The target is a TIGR00725 family protein from Deferribacterales.

Target sequence: MKSVSVIGTAKFDSHLCFVAETVGSILAKKGFAIISGGLGGIMEYAFKGAKKENGLTIGIIPSYNKSEANKYCDIVIPSGMGHARNILVVSSGDIVVSVGGEYGTTSEIAIALKLNKHVISYKSPINHENNFMDVDTFINKIKGLL

Starting antibody Fv, with its heavy (HC) and light (LC) chains each numbered sequentially: VH: EVKLHQSGAELVNPGASVKISCKAPGYTDNIPLIEWVKQRPGHGLEWIGEIRRLLDSTNYNEKFKDKATFTADTSSNTAYMQLSSLTSDDSAVYYCAKDYVGYWGQGTTVTVSS VL: DIELTQSPSSMYASLGERVTITCKASQDISYFLNWFQQKPGKSPKTLIYHATQLADGVPSRFSGSGSGQDYSLIISSLEFEDMGIYYCLQYADDPYTFGGGTKLELK

Modelled complex:
Amino acid sequence: MKSVSVIGTAKFDSHLCFVAETVGSILAKKGFAIISGGLGGIMEYAFKGAKKENGLTIGIIPSYNKSEANKYCDIVIPSGMGHARNILVVSSGDIVVSVGGEYGTTSEIAIALKLNKHVISYKSPINHENNFMDVDTFINKIKGLL
Amino acid sequence: EVKLHQSGAELVNPGASVKISCKAPGYTDNIPLIEWVKQRPGHGLEWIGEIRRLLDSTNYNEKFKDKATFTADTSSNTAYMQLSSLTSDDSAVYYCAKDYVGYWGQGTTVTVSS
Amino acid sequence: DIELTQSPSSMYASLGERVTITCKASQDISYFLNWFQQKPGKSPKTLIYHATQLADGVPSRFSGSGSGQDYSLIISSLEFEDMGIYYCLQYADDPYTFGGGTKLELK
């Protein structure tokens, strides 16, 4: 089963979170497993969208406490690695998709690019060749995966 | 600050149809999610459903699946709700909203004559 | 369908008073809840997104709290303009559902 790592901030933003939900639904419908940091915000809304399409969701959380994962995680991996768990999130996906973000997302995109992952971003904090500012263009790119 | 603008009030006969429009004046980007809500005196607020433009999908509350039909016109950035086979129970204020019912239109009053 | 029970259904309060309105869900809605204020003849106005996030332009005397099934809207010091009806909405699961409303009147 192919997988996609979805990354973004744990903070709520209504537009970005709706985009994340849309991404999760599209990817799950295409048969991808969805991987994230398992917490709130972008991570949670992506999983919410995936579960609407009966997708598989895998949350790699920073602590040892599984109850910290959002309710849409099918599999919770309580890494206990704190911020270092971001490497596991990025490396686990065959593809990396980012939605918005700040410093944490910036580091994850950089790691993904270093690992030669195919990275597709909506409003990324750092510039790279597949960073889209237009939501329709971004979603069309996601719909074209596989 | 104008967020969502709906078409004007409607006075219609029983059995007729009505079409309510919703758009965001001054916005350049097409709205990706529009939700519709009904309010009757004494009946509170009811979610009718939503149109998710980015997924080309519609989701209806089961109570309204035979009453409401959602469409959107991307060229005019306008969402529509058509209500069919109108009865007195359909007399209400109808709202469009976006972003998980986070931004509301001004409402459209529909009155079904007796 | 997820049921939302608001309490109280109506209340009287004095200016400057701390007001708490509750919304209890029939199941865990994991912060997928908004709060609205509606004044007579007007459309609803969003006060709180995602259980706790204050909407732009809403006075800081409003706040939201809660988790799981239990959520609260708090007005720290009631003002005259706060009179109206308050609603909660869950968007955790389809269909989205509203609470029955809480009418807030000046004592």
């Amino acid at each position: 089963m192919k997988s996609v790592s979805v990354i973004g901030t744990a903070k709520f933003d209504s537009h970005l979170c709706f985009v994340a939900e849309t991404v999760g639904s599209i990817l799950a419908k295409k048969g991808f497993a969805i991987i994230s940091g398992g917490l709130g915000g972008i991570m949670e809304y992506a999983f919410k969208g995936a579960k609407k399409e009966n997708g598989l969701t895998i949350g790699i959380i920073p602590s040892y406490n599984k109850s910290e994962a959002n309710k849409y995680c099918d599999i919770v991996i309580p890494s206990g690695m704190g911020h270092a768990r971001n490497i596991l999130v990025v490396s686990s996906g065959d593809i990396v998709v980012s939605v918005g973000g700040e410093y944490g997302t910036t580091s994850e995109i950089a790691i993904a690019l270093k690992l030669n992952k195919h990275v597709i971003s909506y409003k990324s904090p750092i510039n790279h060749e597949n960073n889209f500012m237009d939501v329709d263009t971004f979603i069309n790119k996601i719909k074209g995966l596989l | 600050e104008v967020k969502l603008h709906q078409s004007g009030a409607e006075l219609v006969n029983p059995g007729a149809s009505v079409k309510i429009s919703c758009k965001a004046p001054g916005y350049t980007d097409n709205i990706p999610l529009i939700e519709w809500v009904k309010q009757r005196p004494g009946h509170g607020l009811e979610w009718i459903g939503e149109i998710r433009r980015l997924l080309d999908s519609t989701n209806y509350n089961e109570k309204f699946k035979d009453k409401a039909t959602f469409t959107a016109d991307t060229s005019s950035n306008t969402a529509y709700m058509q209500l069919s086979s109108l009865t007195s129970d359909d007399s209400a204020v109808y709202y469009c909203a976006k972003d998980y019912v986070g931004y509301w239109g001004q409402g459209t009053t529909v009155t079904v004559s007796s | 369908d997820i049921e939302l029970t608001q309490s109280p259904s109506s209340m009287y309060a004095s200016l400057g008073e701390r007001v708490t309105i509750t919304c209890k869900a029939s199941q865990d809605i994991s912060y997928f809840l908004n709060w609205f204020q509606q004044k007579p003849g007007k459309s609803p106005k969003t006060l709180i997104y995602h259980a706790t996030q204050l909407a732009d332009g809403v006075p800081s005397r409003f706040s939201g709290s809660g988790s799981g099934q239990d959520y609260s809207l708090i007005i720290s010091s009631l003002e005259f303009e706060d009179m109206g009806i308050y609603y909660c909405l869950q968007y955790a699961d389809d269909p989205y559902t509203f609470g029955g409303g809480t009418k807030l009147e000046l004592k």

All structures here are computed, and the effects on binding are predictions that no experiment has tested.

## HC Tyr100 to Lys

HC Tyr100, in CDR-H3, packs against target Phe18 and Tyr45 and hydrogen-bonds to target Glu21. With that acid nearby, what happens if we mutate tyrosine 100 to lysine?

Predicted affinity decreases sharply. Lysine only grazes Phe18 and forms no salt bridge, while HC Arg52 loses its own contacts with Phe18 and Glu21. A flexible, charged chain seems a poor substitute for the ring.

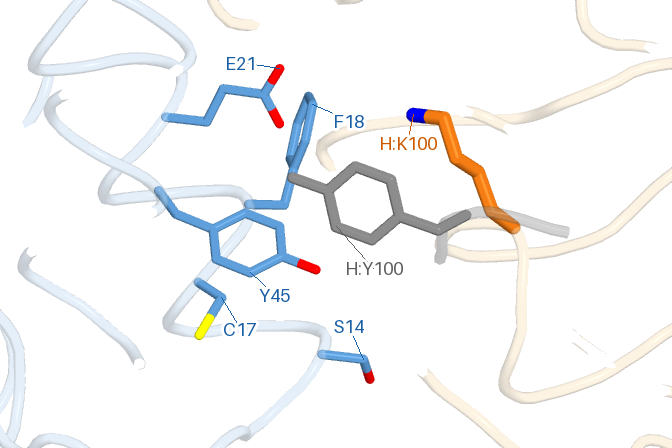
HC tyrosine 100 to lysine, with the old side chain gray, the new one orange, and target residues, including Phe18, Glu21 and Tyr45, blue. Throughout, dashed lines are the polar contacts of just the one model drawn; the text follows the consensus of the predictions, so the two can differ.

## LC Ala92 to Glu

In CDR-L3, LC Ala92 lightly brushes target Lys48 and Tyr72. How does the mutation of alanine 92 to glutamate fare?

Predicted affinity increases, and this variant becomes the parent sequence. Glu92 makes a salt bridge with target Lys71, a hydrogen bond with Tyr72 and a backbone hydrogen bond with Lys48. The acid probably reaches polar partners that a methyl group cannot use.

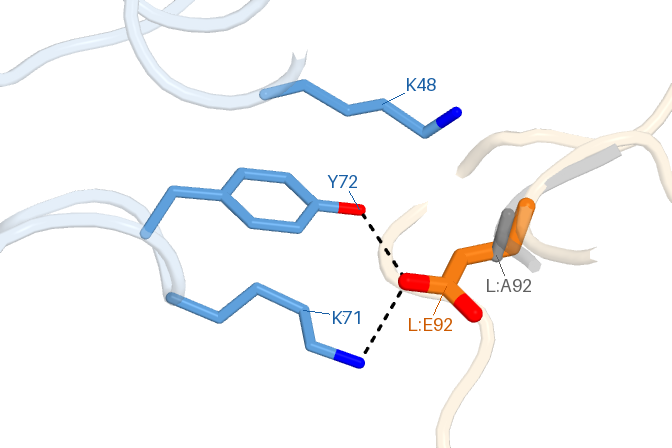
LC alanine 92 to glutamate, beside target Lys48, Lys71 and Tyr72.

## HC Asp99 to Gly

HC Asp99 rests against target Ser14 and hydrogen-bonds to it. What follows from changing aspartate 99 to glycine?

A large decrease in predicted affinity follows, and the variant cannot be placed reliably on the target. With no contacts to trust, we can only suspect that aspartate anchors CDR-H3 or that glycine makes the loop too flexible.

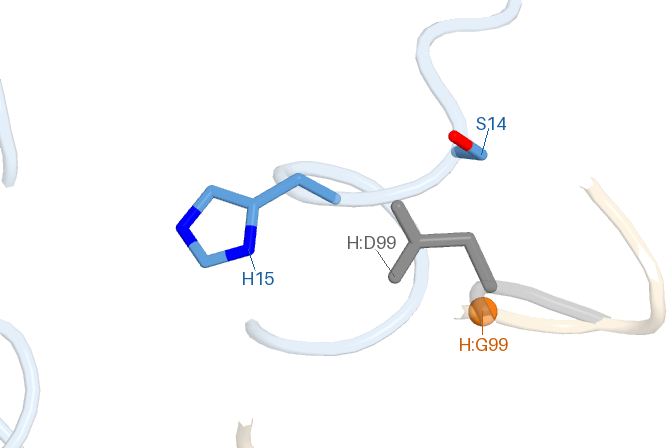
HC aspartate 99 to glycine, overlaid on the parent's pose near target Ser14 and His15.

## HC Tyr100 to Gly

Return to HC Tyr100 and its contacts with target Phe18, Tyr45 and Glu21. What does tyrosine 100 to glycine do?

Predicted affinity decreases. Glycine scarcely reaches Phe18, HC Arg52 slips off that ring, and LC His50 loses a hydrogen bond to Tyr45. HC Asp99 and LC Tyr91 now touch Phe18, but apparently cannot replace the tyrosine's packing.

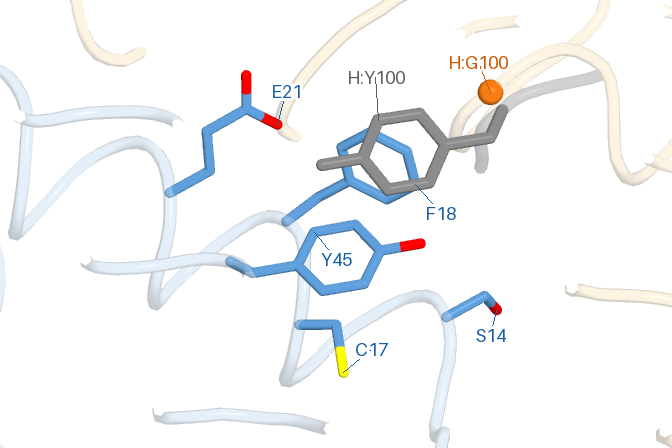
HC tyrosine 100 to glycine, with target Phe18, Glu21 and Tyr45.

## LC Glu92 to Asp

LC Glu92 engages target Lys48, Lys71 and Tyr72. Glutamate 92 to aspartate keeps the charge on a shorter chain. Does length matter?

It seems to, since predicted affinity decreases. Yet aspartate keeps these interactions and adds a salt bridge with Lys48, so the contacts do not explain the loss. Perhaps the shorter acid makes them with more strain.

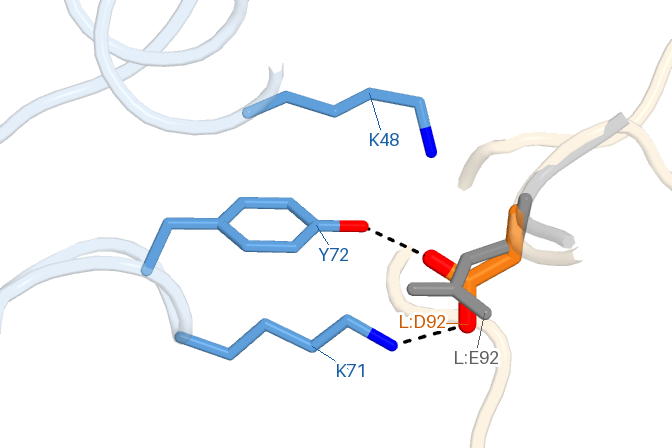
LC glutamate 92 to aspartate, among target Lys48, Lys71 and Tyr72.

## HC Leu55 to Tyr

In CDR-H2, HC Leu55 lies against Thr22 and Ile26 of a target helix. What comes of mutating leucine 55 to tyrosine?

Predicted affinity decreases steeply, and no dependable binding pose emerges. A long, rigid ring with a polar tip may not fit where the compact leucine does.

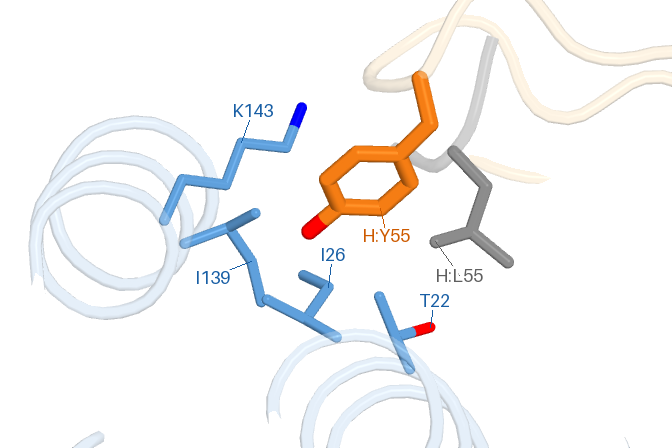
HC leucine 55 to tyrosine, superimposed on the parent's pose by target Thr22 and Ile26.

## HC Arg52 to Ile

HC Arg52 packs against target Phe18 and forms a salt bridge with target Glu21, but also lies near the like-charged target Lys52. Where does arginine 52 to isoleucine leave us?

Predicted affinity is about the same, so the parent sequence stays. Isoleucine still touches Phe18, and HC Leu54 picks up target Val135. Relief from repulsion may offset the lost salt bridge.

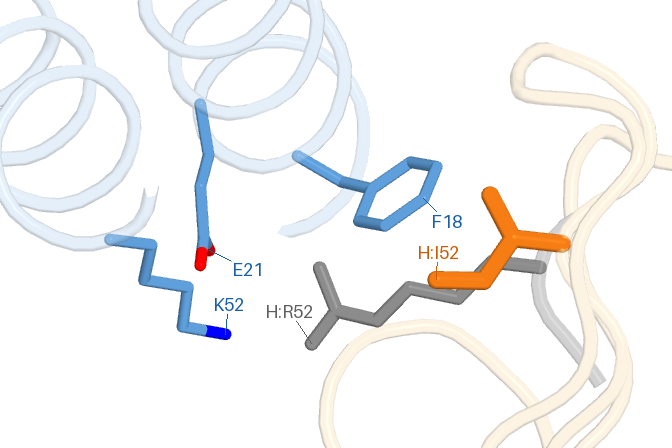
HC arginine 52 to isoleucine, near target Phe18, Glu21 and Lys52.

## HC Tyr100 to Arg

Consider again HC Tyr100, set against target Phe18, Tyr45 and Glu21. How does tyrosine 100 to arginine compare?

The result is a decrease in predicted affinity. Arginine packs on Phe18 and pairs with Glu21, but loses Tyr45 and approaches the positive target Lys48. HC Arg52 again leaves Phe18. Lysine, glycine and arginine all give up Tyr45, which suggests that spanning both target rings matters.

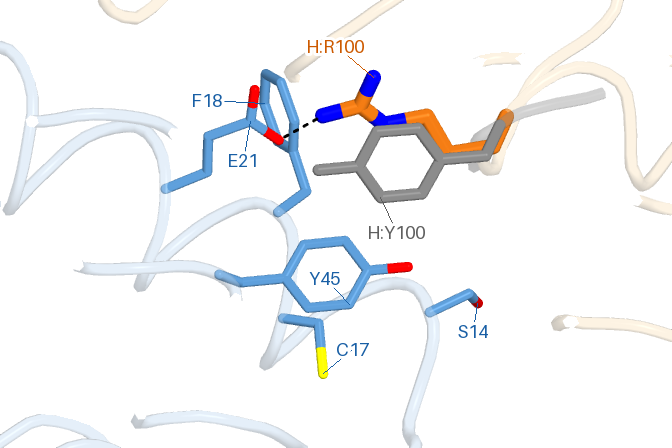
HC tyrosine 100 to arginine, alongside target Phe18, Glu21 and Tyr45.

## HC Arg52 to Phe

HC Arg52 meets both the ring of target Phe18 and the charge of target Glu21. What about arginine 52 to phenylalanine?

Here predicted affinity decreases greatly. Phenylalanine packs against Phe18 and target Thr22, while HC Leu55 loses Thr22. Isoleucine gives up the salt bridge without harm, so the likelier cause is a rigid ring crowding its neighbor.

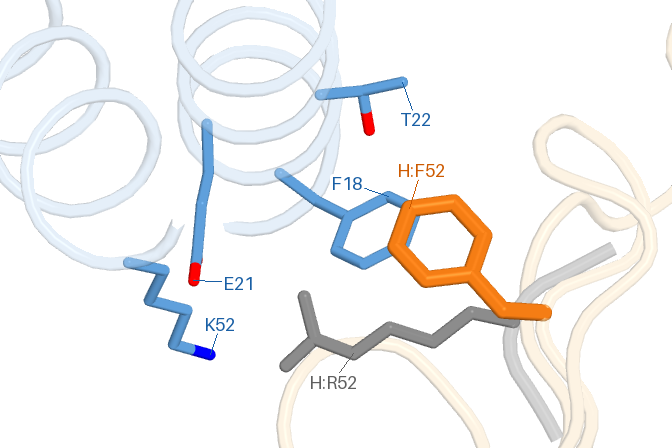
HC arginine 52 to phenylalanine, with target Phe18, Glu21 and Thr22.

## HC Asp29 to Gly

HC Asp29, in CDR-H1, sits close to another acid, target Asp134. Does aspartate 29 to glycine make a difference?

Predicted affinity hardly moves, and the mutation is not kept. Glycine makes no lasting target contact. The repulsion it removes is probably weak, perhaps screened by water.

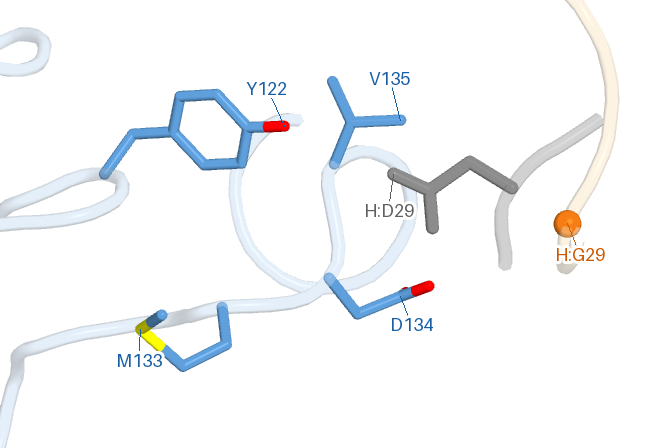
HC aspartate 29 to glycine, near target Asp134 and Val135.

## HC Pro32 to Asn

HC Pro32 also leans on target Phe18. What is the effect of proline 32 to asparagine?

There is no appreciable change in predicted affinity, and proline stays. Asparagine keeps the Phe18 contact. HC Leu54 trades target Thr22 for Phe18 and Val135, and HC Asp99 stops packing on target Ser14. These shifts may cancel out.

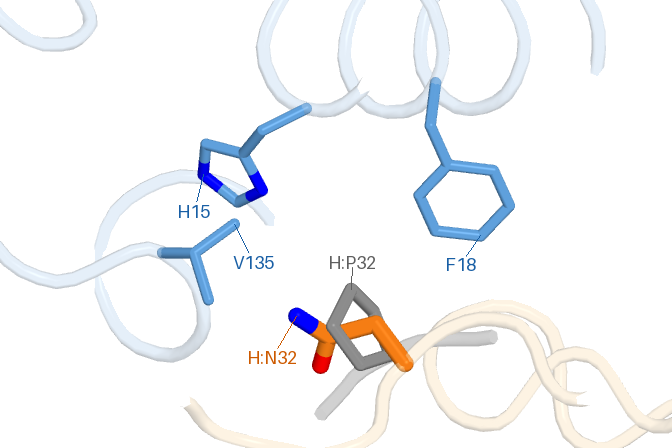
HC proline 32 to asparagine, beside target His15, Phe18 and Val135.

## LC Phe32 to Met

In CDR-L1, LC Phe32 nestles among target Glu44, Tyr45, Lys48 and Tyr72. How does this site respond to phenylalanine 32 to methionine?

Predicted affinity increases, giving us a new parent sequence. Methionine touches the same residues, and LC Tyr91 gains a backbone hydrogen bond with Lys48. A slimmer, flexible hydrophobic chain may let the light chain settle more snugly.

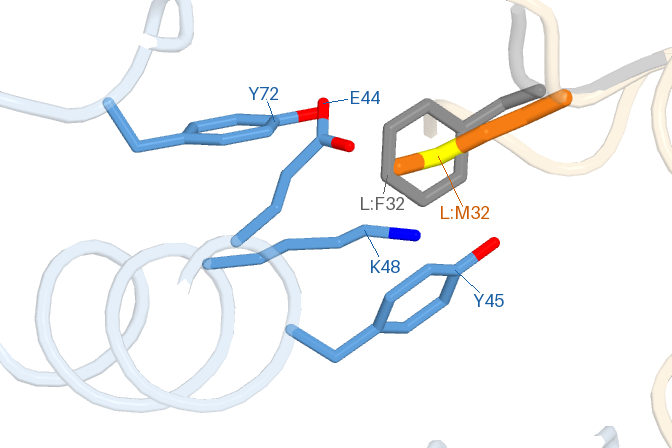
LC phenylalanine 32 to methionine, among target Glu44, Tyr45, Lys48 and Tyr72.

## LC Thr52 to Asp

LC Thr52, in CDR-L2, has no persistent contact with the target. Does threonine 52 to aspartate alter anything?

Predicted affinity stays level, as the parent sequence stays in place. Aspartate finds no partner either, presumably because it lies too far away.

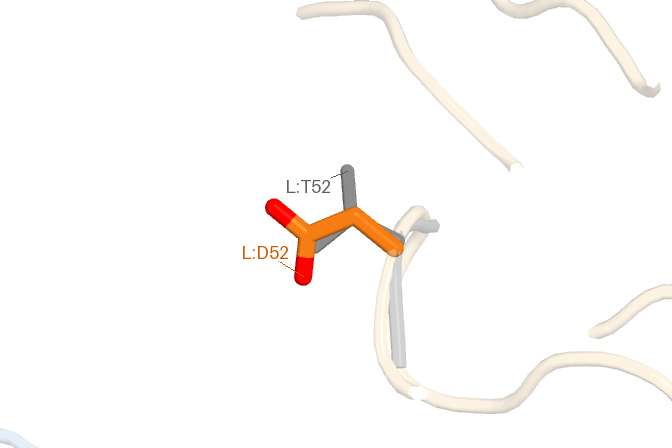
LC threonine 52 to aspartate, with no target residue near enough to show.

## HC Ser57 to Glu

HC Ser57, in CDR-H2, likewise makes no regular target contact. What should we expect from serine 57 to glutamate?

The variant roughly matches the parent in predicted affinity and is set aside. Glutamate forms a salt bridge with target Lys29 but comes close to target Glu53, so attraction and repulsion may balance.

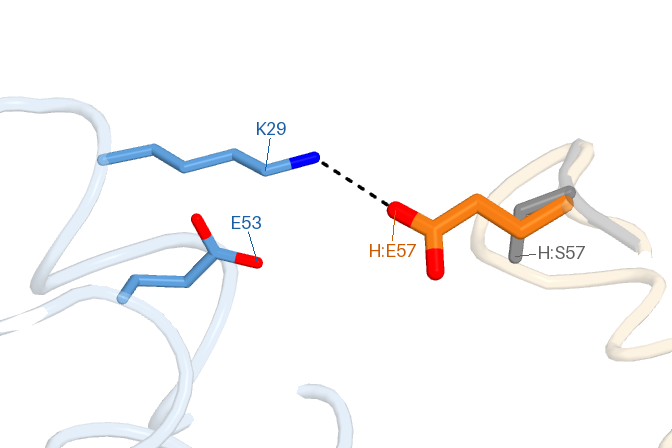
HC serine 57 to glutamate, near target Lys29 and Glu53.

## HC Pro32 to Phe

Back at HC Pro32, which touches target Phe18, what does proline 32 to phenylalanine bring?

Predicted affinity is essentially unchanged, so we retain proline. The ring reaches target His15 and Val135 as well as Phe18, but HC Leu54 loses target Ile139 and HC Asp99 no longer packs on target Ser14. As with asparagine, contacts seem to be redistributed without net benefit.

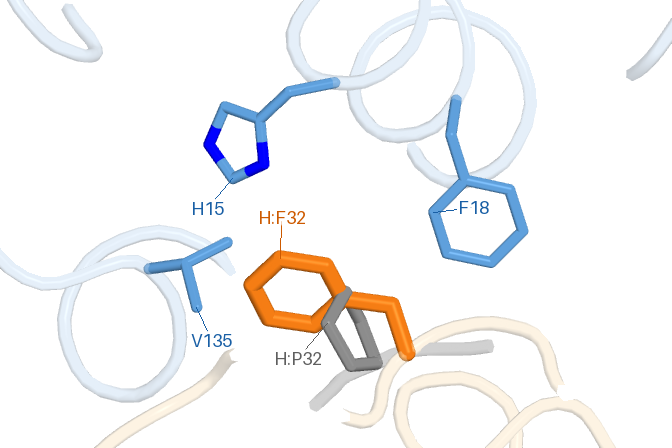
HC proline 32 to phenylalanine, with target His15, Phe18 and Val135.

## LC Gln53 to Thr

LC Gln53 lies against Phe12 in a target loop. How does glutamine 53 to threonine turn out?

Predicted affinity holds steady, and the parent sequence stands. Threonine loses the contact, which is probably minor because LC Tyr49 and His50 also cover Phe12.

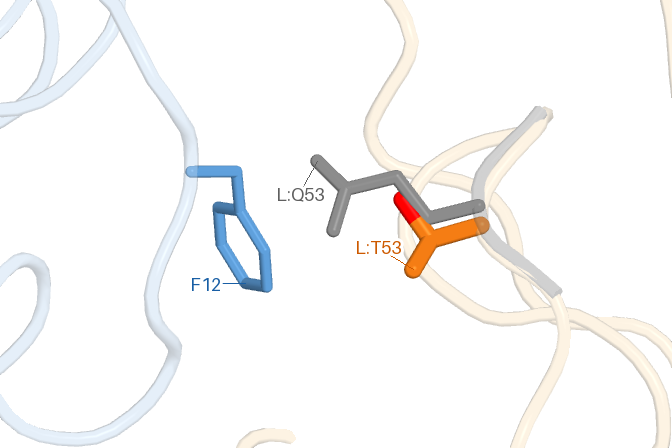
LC glutamine 53 to threonine, next to target Phe12.

## HC Arg52 to Gly

HC Arg52 contacts target Phe18 and Glu21, with target Lys52 close by. What if arginine 52 to glycine removes the side chain altogether?

Little changes in predicted affinity, and the variant is not adopted. Glycine makes no stable contact and HC Asp56 loses its salt bridge with target Lys143, while HC Leu54 gains Phe18 and HC Tyr100 gains target Phe12. Neighbors appear to compensate, so this position seems to tolerate an empty space better than a rigid ring.

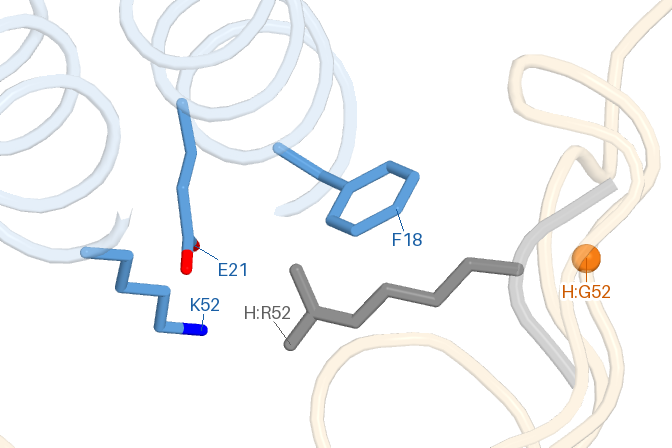
HC arginine 52 to glycine, by target Phe18, Glu21 and Lys52.

## What this target asks of a binder

The best design carries LC alanine 92 to glutamate and LC phenylalanine 32 to methionine. Its modeled interface is confident, and its predicted affinity is far above that of the starting antibody.

Final sequence: VH: EVKLHQSGAELVNPGASVKISCKAPGYTDNIPLIEWVKQRPGHGLEWIGEIRRLLDSTNYNEKFKDKATFTADTSSNTAYMQLSSLTSDDSAVYYCAKDYVGYWGQGTTVTVSS VL: DIELTQSPSSMYASLGERVTITCKASQDISYMLNWFQQKPGKSPKTLIYHATQLADGVPSRFSGSGSGQDYSLIISSLEFEDMGIYYCLQYEDDPYTFGGGTKLELK

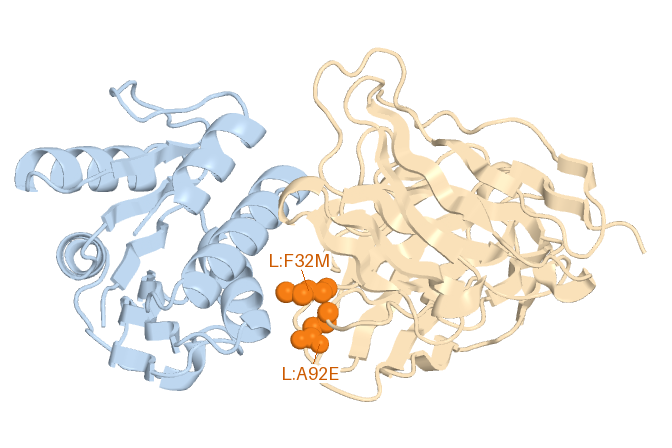
The final complex, with the target pale blue, the antibody pale orange and the mutated side chains as orange spheres.

In the heavy chain, the predictions favor tyrosine at 100 to span target Phe18 and Tyr45 and hydrogen-bond to Glu21, aspartate at 99 by target Ser14, and a compact hydrophobic leucine at 55 against target Thr22 and Ile26. HC Arg53, Leu54 and Asp56 and LC Tyr91 also hold the modeled interface, though none is varied here.

In the light chain, they favor a flexible hydrophobic methionine at 32, among target Glu44, Tyr45, Lys48 and Tyr72, and the longer acid, glutamate, at 92 to meet target Lys71 and Tyr72.

They argue against glycine at HC 99 or 100, positive charge at HC 100, and aromatic rings at HC 52 or 55. The mutations tried at HC 29, 32 and 57 and LC 52 and 53 make little predicted difference. On this surface, fit appears to count for more than an added salt bridge alone.